# Mutational analysis of a nanobody designed against RelE

The target was the addiction module toxin RelE from *Candidatus* Synechococcus spongiarum.

Target sequence: MATGRRLEHSGEFERALQSFAKKDRRLREQVGKVLELRLQQGPGNDPKLQRVEGCPVFKTRIPAQGRGKRGGARVIYYCDHERLLPLFIYIKSKKENTNREDIGQIRNALQAAGLWPE

Starting nanobody, numbered sequentially and not by an antibody scheme: QVQLQESGGGLVQPGGSLRLSCAASGLTSSNPYIGWFRQAPGKEREFVAMINTGHGITDYADSVKGRFTISRDNGKNTVYLQMDSLKPEDTAVYYCAALRRGSWFYDRPESYASWGQGTQVTVSS

Computed backbone of the complex, before any changes:
Amino acid sequence: MATGRRLEHSGEFERALQSFAKKDRRLREQVGKVLELRLQQGPGNDPKLQRVEGCPVFKTRIPAQGRGKRGGARVIYYCDHERLLPLFIYIKSKKENTNREDIGQIRNALQAAGLWPE
Amino acid sequence: QVQLQESGGGLVQPGGSLRLSCAASGLTSSNPYIGWFRQAPGKEREFVAMINTGHGITDYADSVKGRFTISRDNGKNTVYLQMDSLKPEDTAVYYCAALRRGSWFYDRPESYASWGQGTQVTVSS
């Protein structure tokens, strides 16, 4: 049993997900399936993000499923042995990697959660 | 533990309004979602609306968008479902529920661990 790690919720992530899910009704389900697996098993082989002051922040791919031209989505999440916190979501067809503005949003989310080192 | 109690159900004419209340205790930061579900006779419970009592974000089933509004009081102890423009198809027992710790899918009844006893809403001439 993945025993003490809890799923924490960010309003910013939820708003972004709701916006993307209007265009792809299966996206929330697919995000949830991946994140529940990471909650139970940890980040596995997901790449660790750089430039976040060593915080355990990872990127995971959300499979391209369902109808239309959804493309692959990417979720950035914080994960340690106590919690998993989804931070940021983007669509691969709109950007390849996170930029400086995205890193700023991630930092702000970590600061709001009390997880950013001072 | 989370405890939930619904109130405010009743009989109303089509086009009328009701406001349901869900009194909640024991909510924590790890399970801040409250959902409303409904169950008509012979049917499965279906998602109606949810609110995160922390950051306030909501979602609605397509069948109730624009007619129902979920909200919370400032103390976050009571969640409301304002139901306007009611239709006979809205007739059901309405339940509030708290999302299970670690669950993601707030639109699925099986993701909820704590349920109220339900309140009957009947929309009839």

All structures and changes in binding described here were computed, and are plausible estimates rather than measurements.

## CDR3 and the RelE surface

The first variant, p.Asp107Tyr, lowered computed binding relative to the starting nanobody, which served as the template. Asp107 of CDR3 had made no steady contact with RelE, yet with tyrosine the complex could not be modelled reliably. The contacts did not explain this.

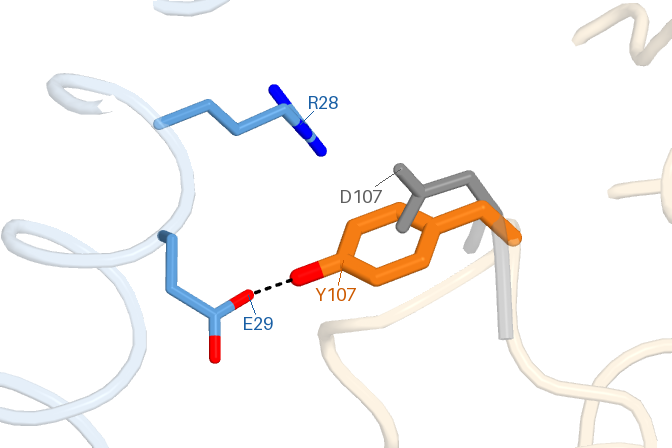
The p.Asp107Tyr site beside RelE Arg28 and Glu29, with the old side chain in gray, the new one in orange and target residues in blue. In every panel, a dashed line is a polar contact in that particular model; the discussion ignores those that don't recur across predictions.

With p.Trp104Arg, the modelled interaction became weaker. The tryptophan had rested against RelE Leu7, Phe13, Leu17, Val31, Gly32, Leu35 and Glu36, and had hydrogen-bonded to the backbone of RelE Arg28. The arginine variant had no dependable placement, presumably because this largely nonpolar pocket was ill suited to burying a charge.

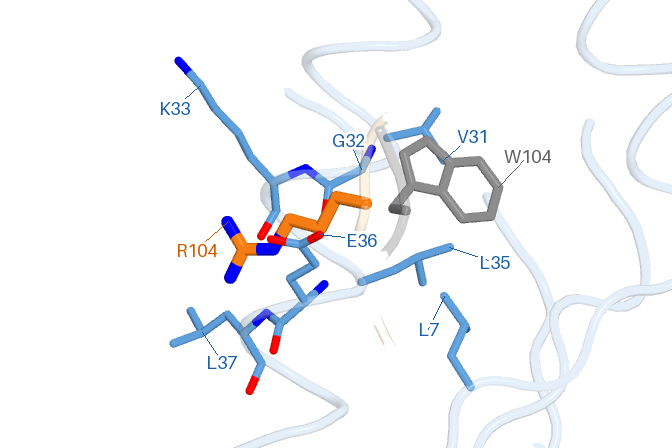
The p.Trp104Arg variant laid onto the template's pose, among RelE residues including Leu7, Val31, Leu35 and Glu36.

Computed binding also went down with p.Tyr106Glu. The tyrosine had lain against RelE Arg28, whereas glutamate left the binding geometry uncertain. A complementary charge was apparently no substitute for the ring.

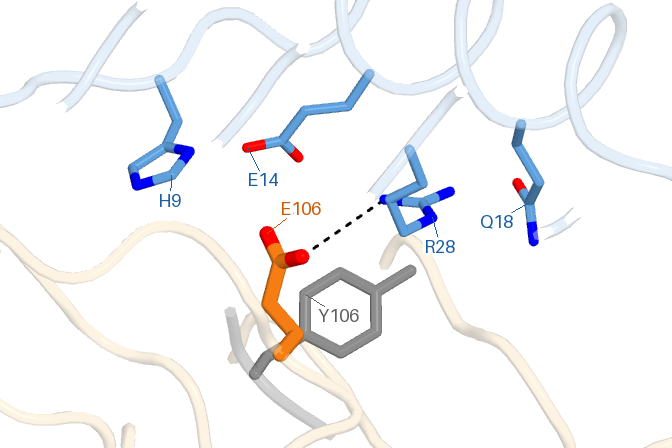
The p.Tyr106Glu site with RelE His9, Glu14, Gln18 and Arg28.

The mutation p.Gly102Asn made the modelled interaction much stronger and was carried into the template. Glycine had only grazed RelE Leu7 and Leu39. Asparagine fitted against both and against RelE Arg6, and hydrogen-bonded to the target backbone at Arg5 and Leu7. Its amide probably secured this N-terminal loop, outweighing the lost packing between nanobody Trp104 and RelE Glu36.

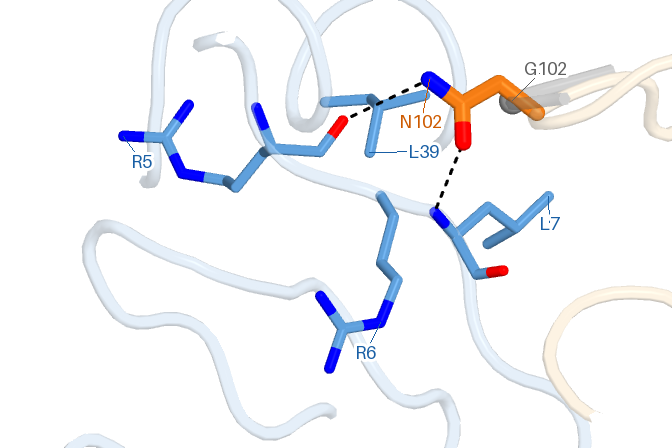
The p.Gly102Asn site with RelE Arg5, Arg6, Leu7 and Leu39.

Introducing p.Trp104Phe left computed binding essentially unchanged, so the template kept tryptophan. Phenylalanine preserved the nonpolar contacts in the pocket but lacked the indole's hydrogen bond to the RelE Arg28 backbone, which suggested that this bond was dispensable. Elsewhere, nanobody Tyr33 gained a hydrogen bond to RelE Glu14, and framework Asp62 lost its salt bridge to RelE Arg25.

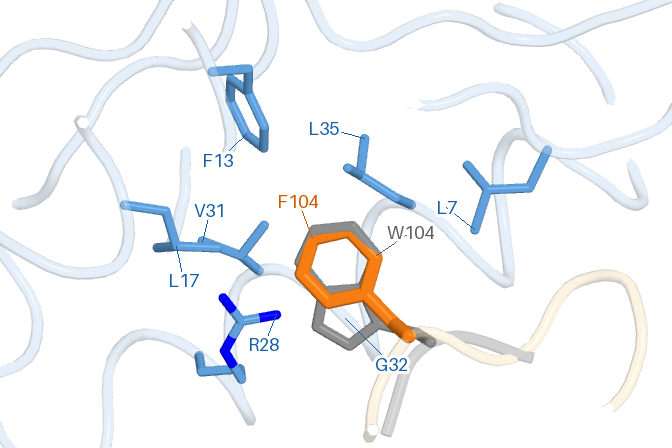
The p.Trp104Phe site among RelE Leu7, Phe13, Leu17, Arg28, Val31, Gly32 and Leu35.

## The N-terminal loop of RelE

In CDR2, p.His55Asn sharply reduced computed binding. Histidine had sat against RelE Gly11, just past the loop, while asparagine merely brushed RelE His9. The nanobody also lost the Asp62 salt bridge and some of the contact between its Trp104 and RelE Arg28, so the disturbance seemed to extend beyond the mutated site.

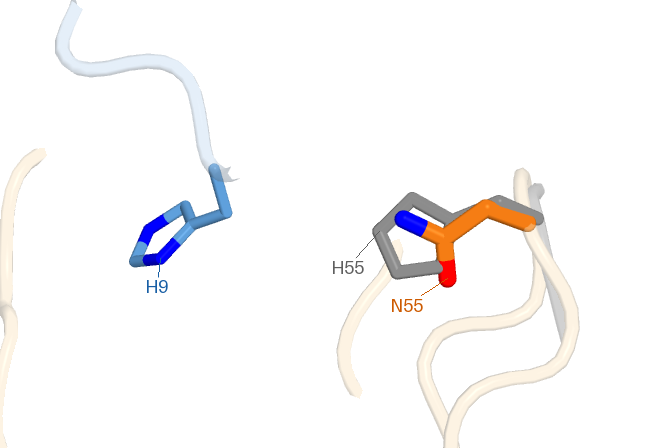
The p.His55Asn site near RelE His9, with the template laid onto the variant's pose.

The modelled interaction grew stronger with p.Arg101Tyr, which joined Asn102 in the template. This CDR3 arginine had held a positive charge close to RelE Arg6. Tyrosine instead lay along RelE Ala2, Arg5 and Arg6, and its backbone hydrogen-bonded to that of RelE Leu7. Relief of charge repulsion was a likely contributor, although neighboring contacts shifted too. Nanobody Asn102 gave up its hydrogen bonds to the loop and its contact with RelE Arg6, while nanobody Trp104 engaged RelE Glu36 again.

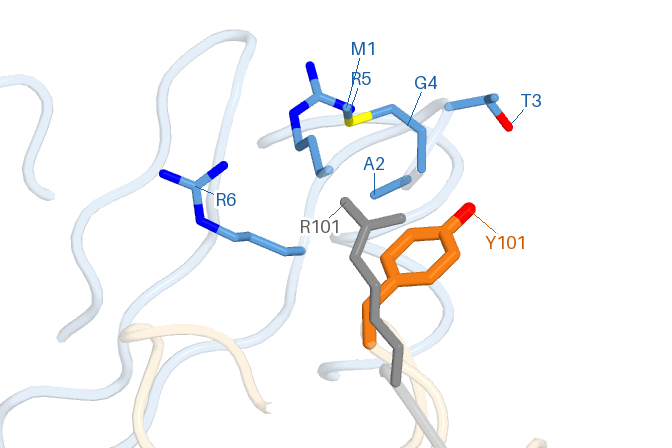
The p.Arg101Tyr site alongside RelE Met1 through Arg6.

## The surface around RelE His9, Glu14 and Arg28

Enlarging a CDR3 ring through p.Tyr106Trp brought computed binding down. Tryptophan kept the contact with RelE Arg28 and also reached RelE Glu14, while nanobody Ser30 met RelE Arg6. These added contacts offered no explanation for the decline.

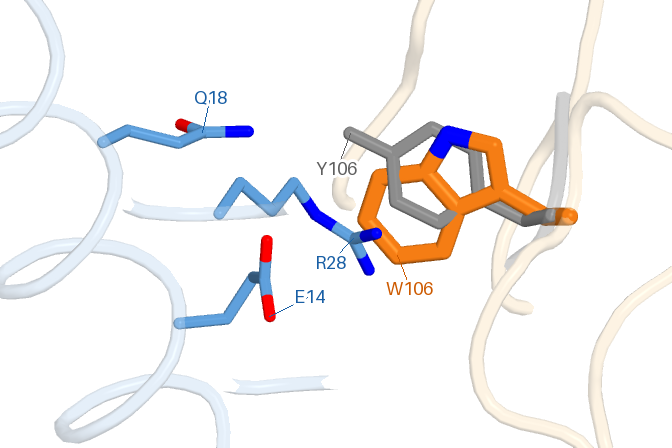
The p.Tyr106Trp site with RelE Glu14, Gln18 and Arg28.

At the same position, p.Tyr106Met made the modelled interaction far weaker. Methionine only skimmed RelE His9, Glu14 and Arg28, and nanobody Trp104 lost its hold on RelE Glu36. A flexible chain probably could not provide the flat face that tyrosine had presented to the arginine.

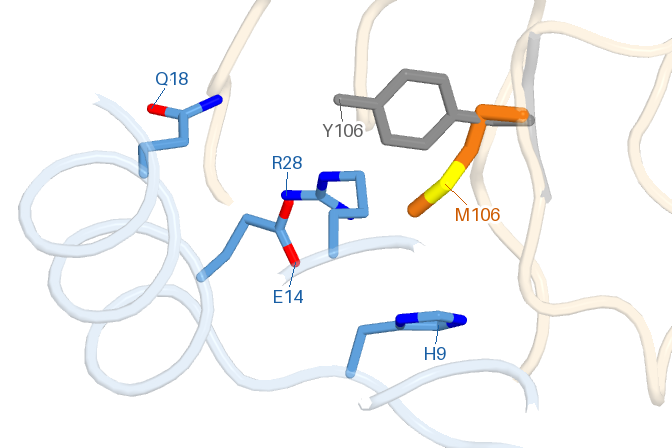
The p.Tyr106Met site with RelE His9, Glu14, Gln18 and Arg28.

Computed binding fell with p.His55Gln. In this template histidine contacted RelE Ser10 and Gly11, and glutamine retained only the latter. That small difference did not clearly account for the result.

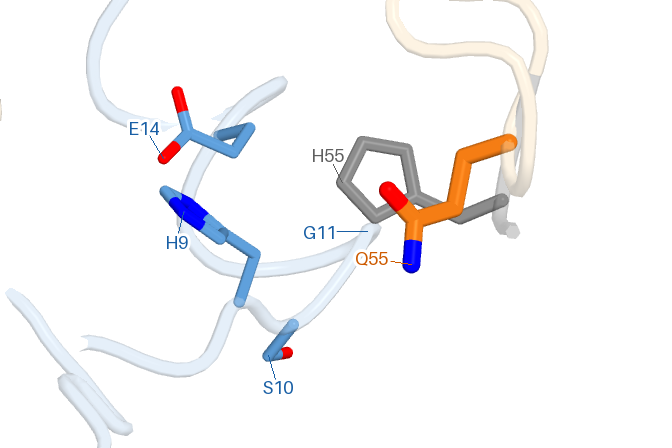
The p.His55Gln site with RelE His9, Ser10, Gly11 and Glu14.

The p.Tyr106Leu variant showed a steep drop in computed binding. Like methionine, leucine traded close contact with RelE Arg28 for glancing approaches to RelE His9, Glu14 and Arg28. Both Trp104 and Phe105 of the nanobody also parted from RelE Glu36. Hydrophobicity alone therefore seemed insufficient at this position.

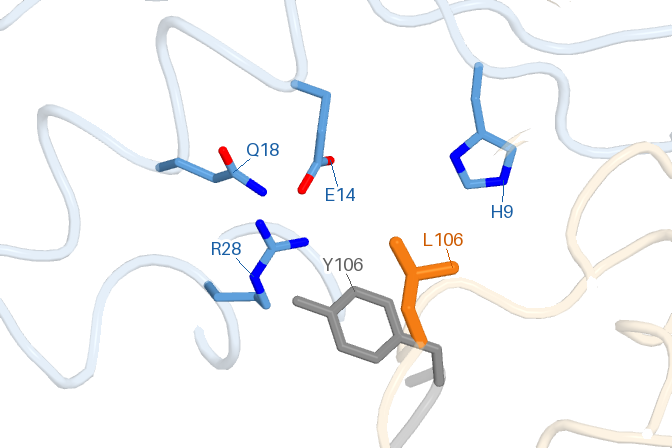
The p.Tyr106Leu site with RelE His9, Glu14, Gln18 and Arg28.

In CDR1, p.Tyr33Arg weakened the modelled interaction. Arginine lay against RelE His9 and hydrogen-bonded to it, just as tyrosine had, so the cause may have been indirect. Nanobody Tyr101 lost its contacts with RelE Ala2, Arg5 and Leu7, although nanobody Asn102 recovered its hydrogen bonds to that loop and its contact with RelE Leu39.

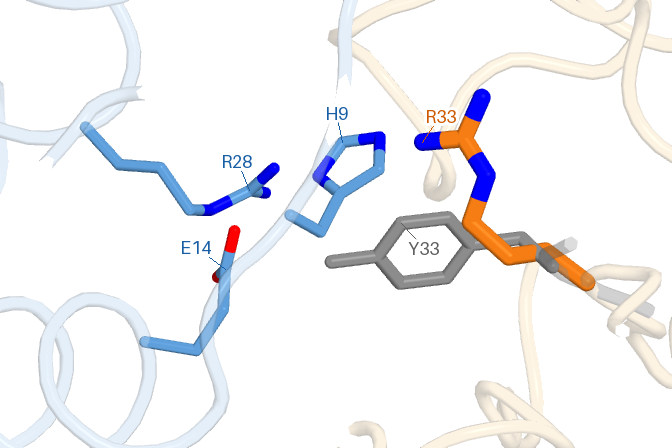
The p.Tyr33Arg site with RelE His9, Glu14 and Arg28.

## The helices of RelE

The mutation p.Phe105Leu sent computed binding down. This CDR3 phenylalanine had covered RelE Glu29, Gly32, Lys33 and Glu36 along one helical face, whereas leucine reached only Arg28 and Glu29 of that helix. Nanobody Tyr101 also stopped lying along the N-terminal loop. New contacts, including a hydrogen bond from nanobody Tyr106 to RelE Gln18, apparently did not compensate.

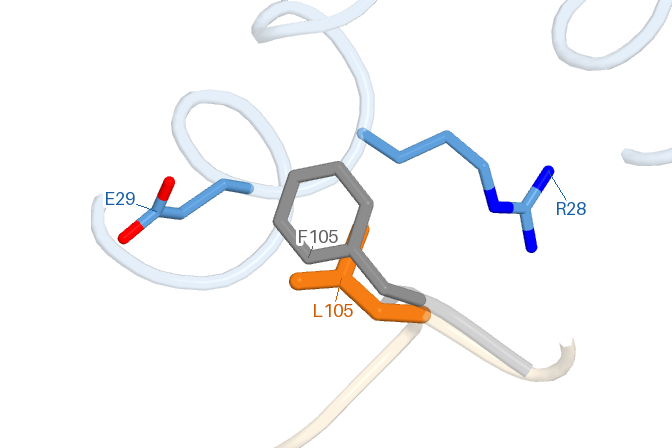
The p.Phe105Leu site near RelE Arg28 and Glu29, with the template laid onto the variant's pose.

With p.His55Phe, the modelled interaction stayed about as strong as before, and histidine was retained. Phenylalanine kept the contacts with RelE Ser10 and Gly11 and added RelE His9, while nanobody Tyr101 lost touch with RelE Ala2. The polar atoms of histidine thus appeared inessential.

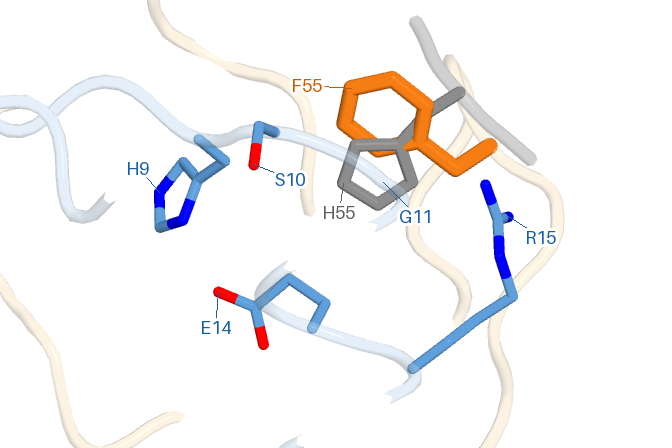
The p.His55Phe site with RelE His9, Ser10, Gly11, Glu14 and Arg15.

Computed binding likewise held steady with p.His55Ser, which was not adopted. Serine gave up the close fit against RelE Ser10 and Gly11 and made only marginal contact with RelE Gly11, Glu14 and Arg15. Because so small a residue was tolerated, lost contact alone could not explain the penalties for asparagine and glutamine.

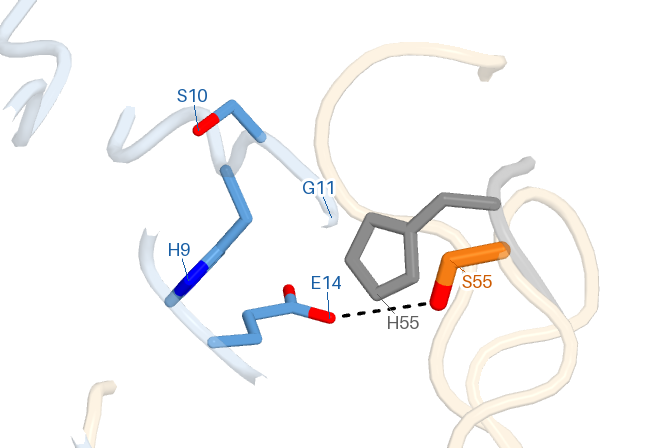
The p.His55Ser site with RelE His9, Ser10, Gly11 and Glu14.

When p.Trp104Phe was repeated on the template containing Tyr101, computed binding went up, and the mutation was kept. Phenylalanine remained against RelE Leu7, Leu17, Arg28, Val31, Gly32, Leu35 and Glu36, with its backbone still hydrogen-bonded to the last of these. It lost the contact with RelE Phe13 and the bond to the RelE Arg28 backbone, so the contacts did not explain the gain. Since the same mutation had earlier been neutral, the preferred ring size seemed to depend on the rest of CDR3.

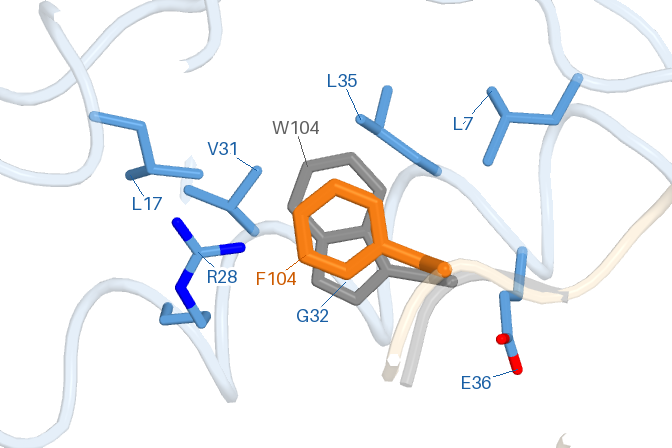
The p.Trp104Phe site among RelE Leu7, Leu17, Arg28, Val31, Gly32, Leu35 and Glu36.

Adding a hydroxyl through p.Phe105Tyr greatly weakened the modelled interaction. Tyrosine hydrogen-bonded to the RelE backbone at Glu29 and Lys33, but its packing shifted from RelE Lys33 and Glu36 toward RelE Arg28. Nanobody Phe104 lost RelE Glu36 while gaining RelE His9 and Phe13, and nanobody Tyr101 lost its backbone bond to RelE Leu7. Accommodating the hydroxyl may have displaced CDR3 at a cost greater than the new bonds repaid.

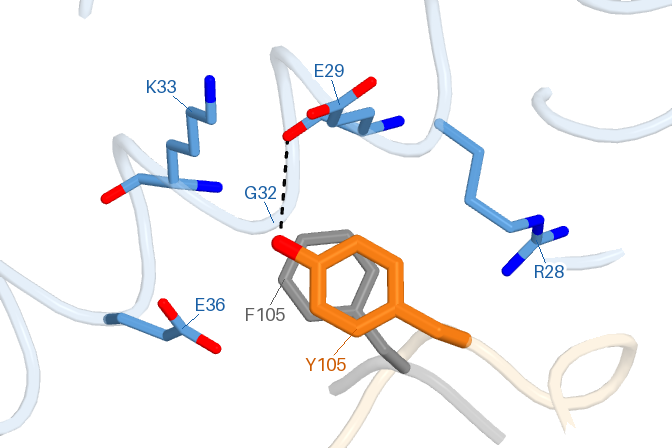
The p.Phe105Tyr site with RelE Arg28, Glu29, Gly32, Lys33 and Glu36.

## The interface as a whole

The best design was p.Arg101Tyr + p.Gly102Asn + p.Trp104Phe. Its computed binding was far above that of the starting nanobody, and its interface was predicted with confidence.

Final sequence: QVQLQESGGGLVQPGGSLRLSCAASGLTSSNPYIGWFRQAPGKEREFVAMINTGHGITDYADSVKGRFTISRDNGKNTVYLQMDSLKPEDTAVYYCAALRYNSFFYDRPESYASWGQGTQVTVSS

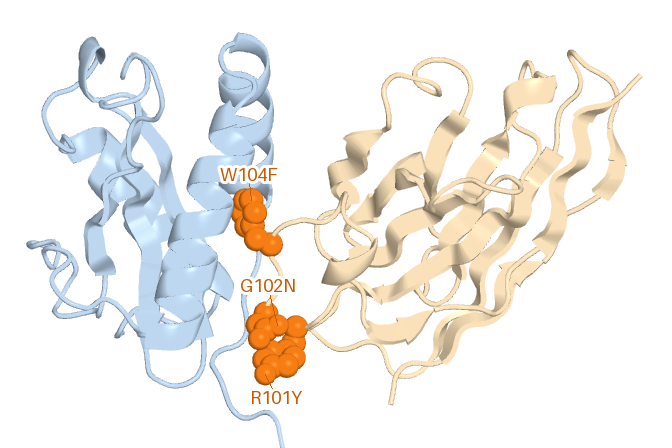
The final complex, with RelE in pale blue, the nanobody in pale orange and the side chains of p.Arg101Tyr + p.Gly102Asn + p.Trp104Phe as orange spheres.

The predictions favored an interface carried by aromatic residues of CDR3. Position 104 needed a ring in the nonpolar pocket, preferably phenylalanine once Tyr101 was present. Position 105 called for phenylalanine along the helix, and position 106 for tyrosine, which in the final model lay against RelE Arg28 and hydrogen-bonded to RelE Glu14. Beside the target's N-terminal loop, tyrosine was preferred at 101 and asparagine at 102, although the latter kept no steady target contact in the final model.

Nanobody Ser30, Pro32, Tyr33, His55, Ile57 and Thr58 supplied the surrounding contacts, with position 55 also accepting phenylalanine or serine. The predictions argued against arginine at nanobody positions 33, 101 and 104, amides at 55, leucine or tyrosine at 105, and tyrosine at 107. At 106 they disfavored every replacement tried, whether acidic, aliphatic or a larger ring.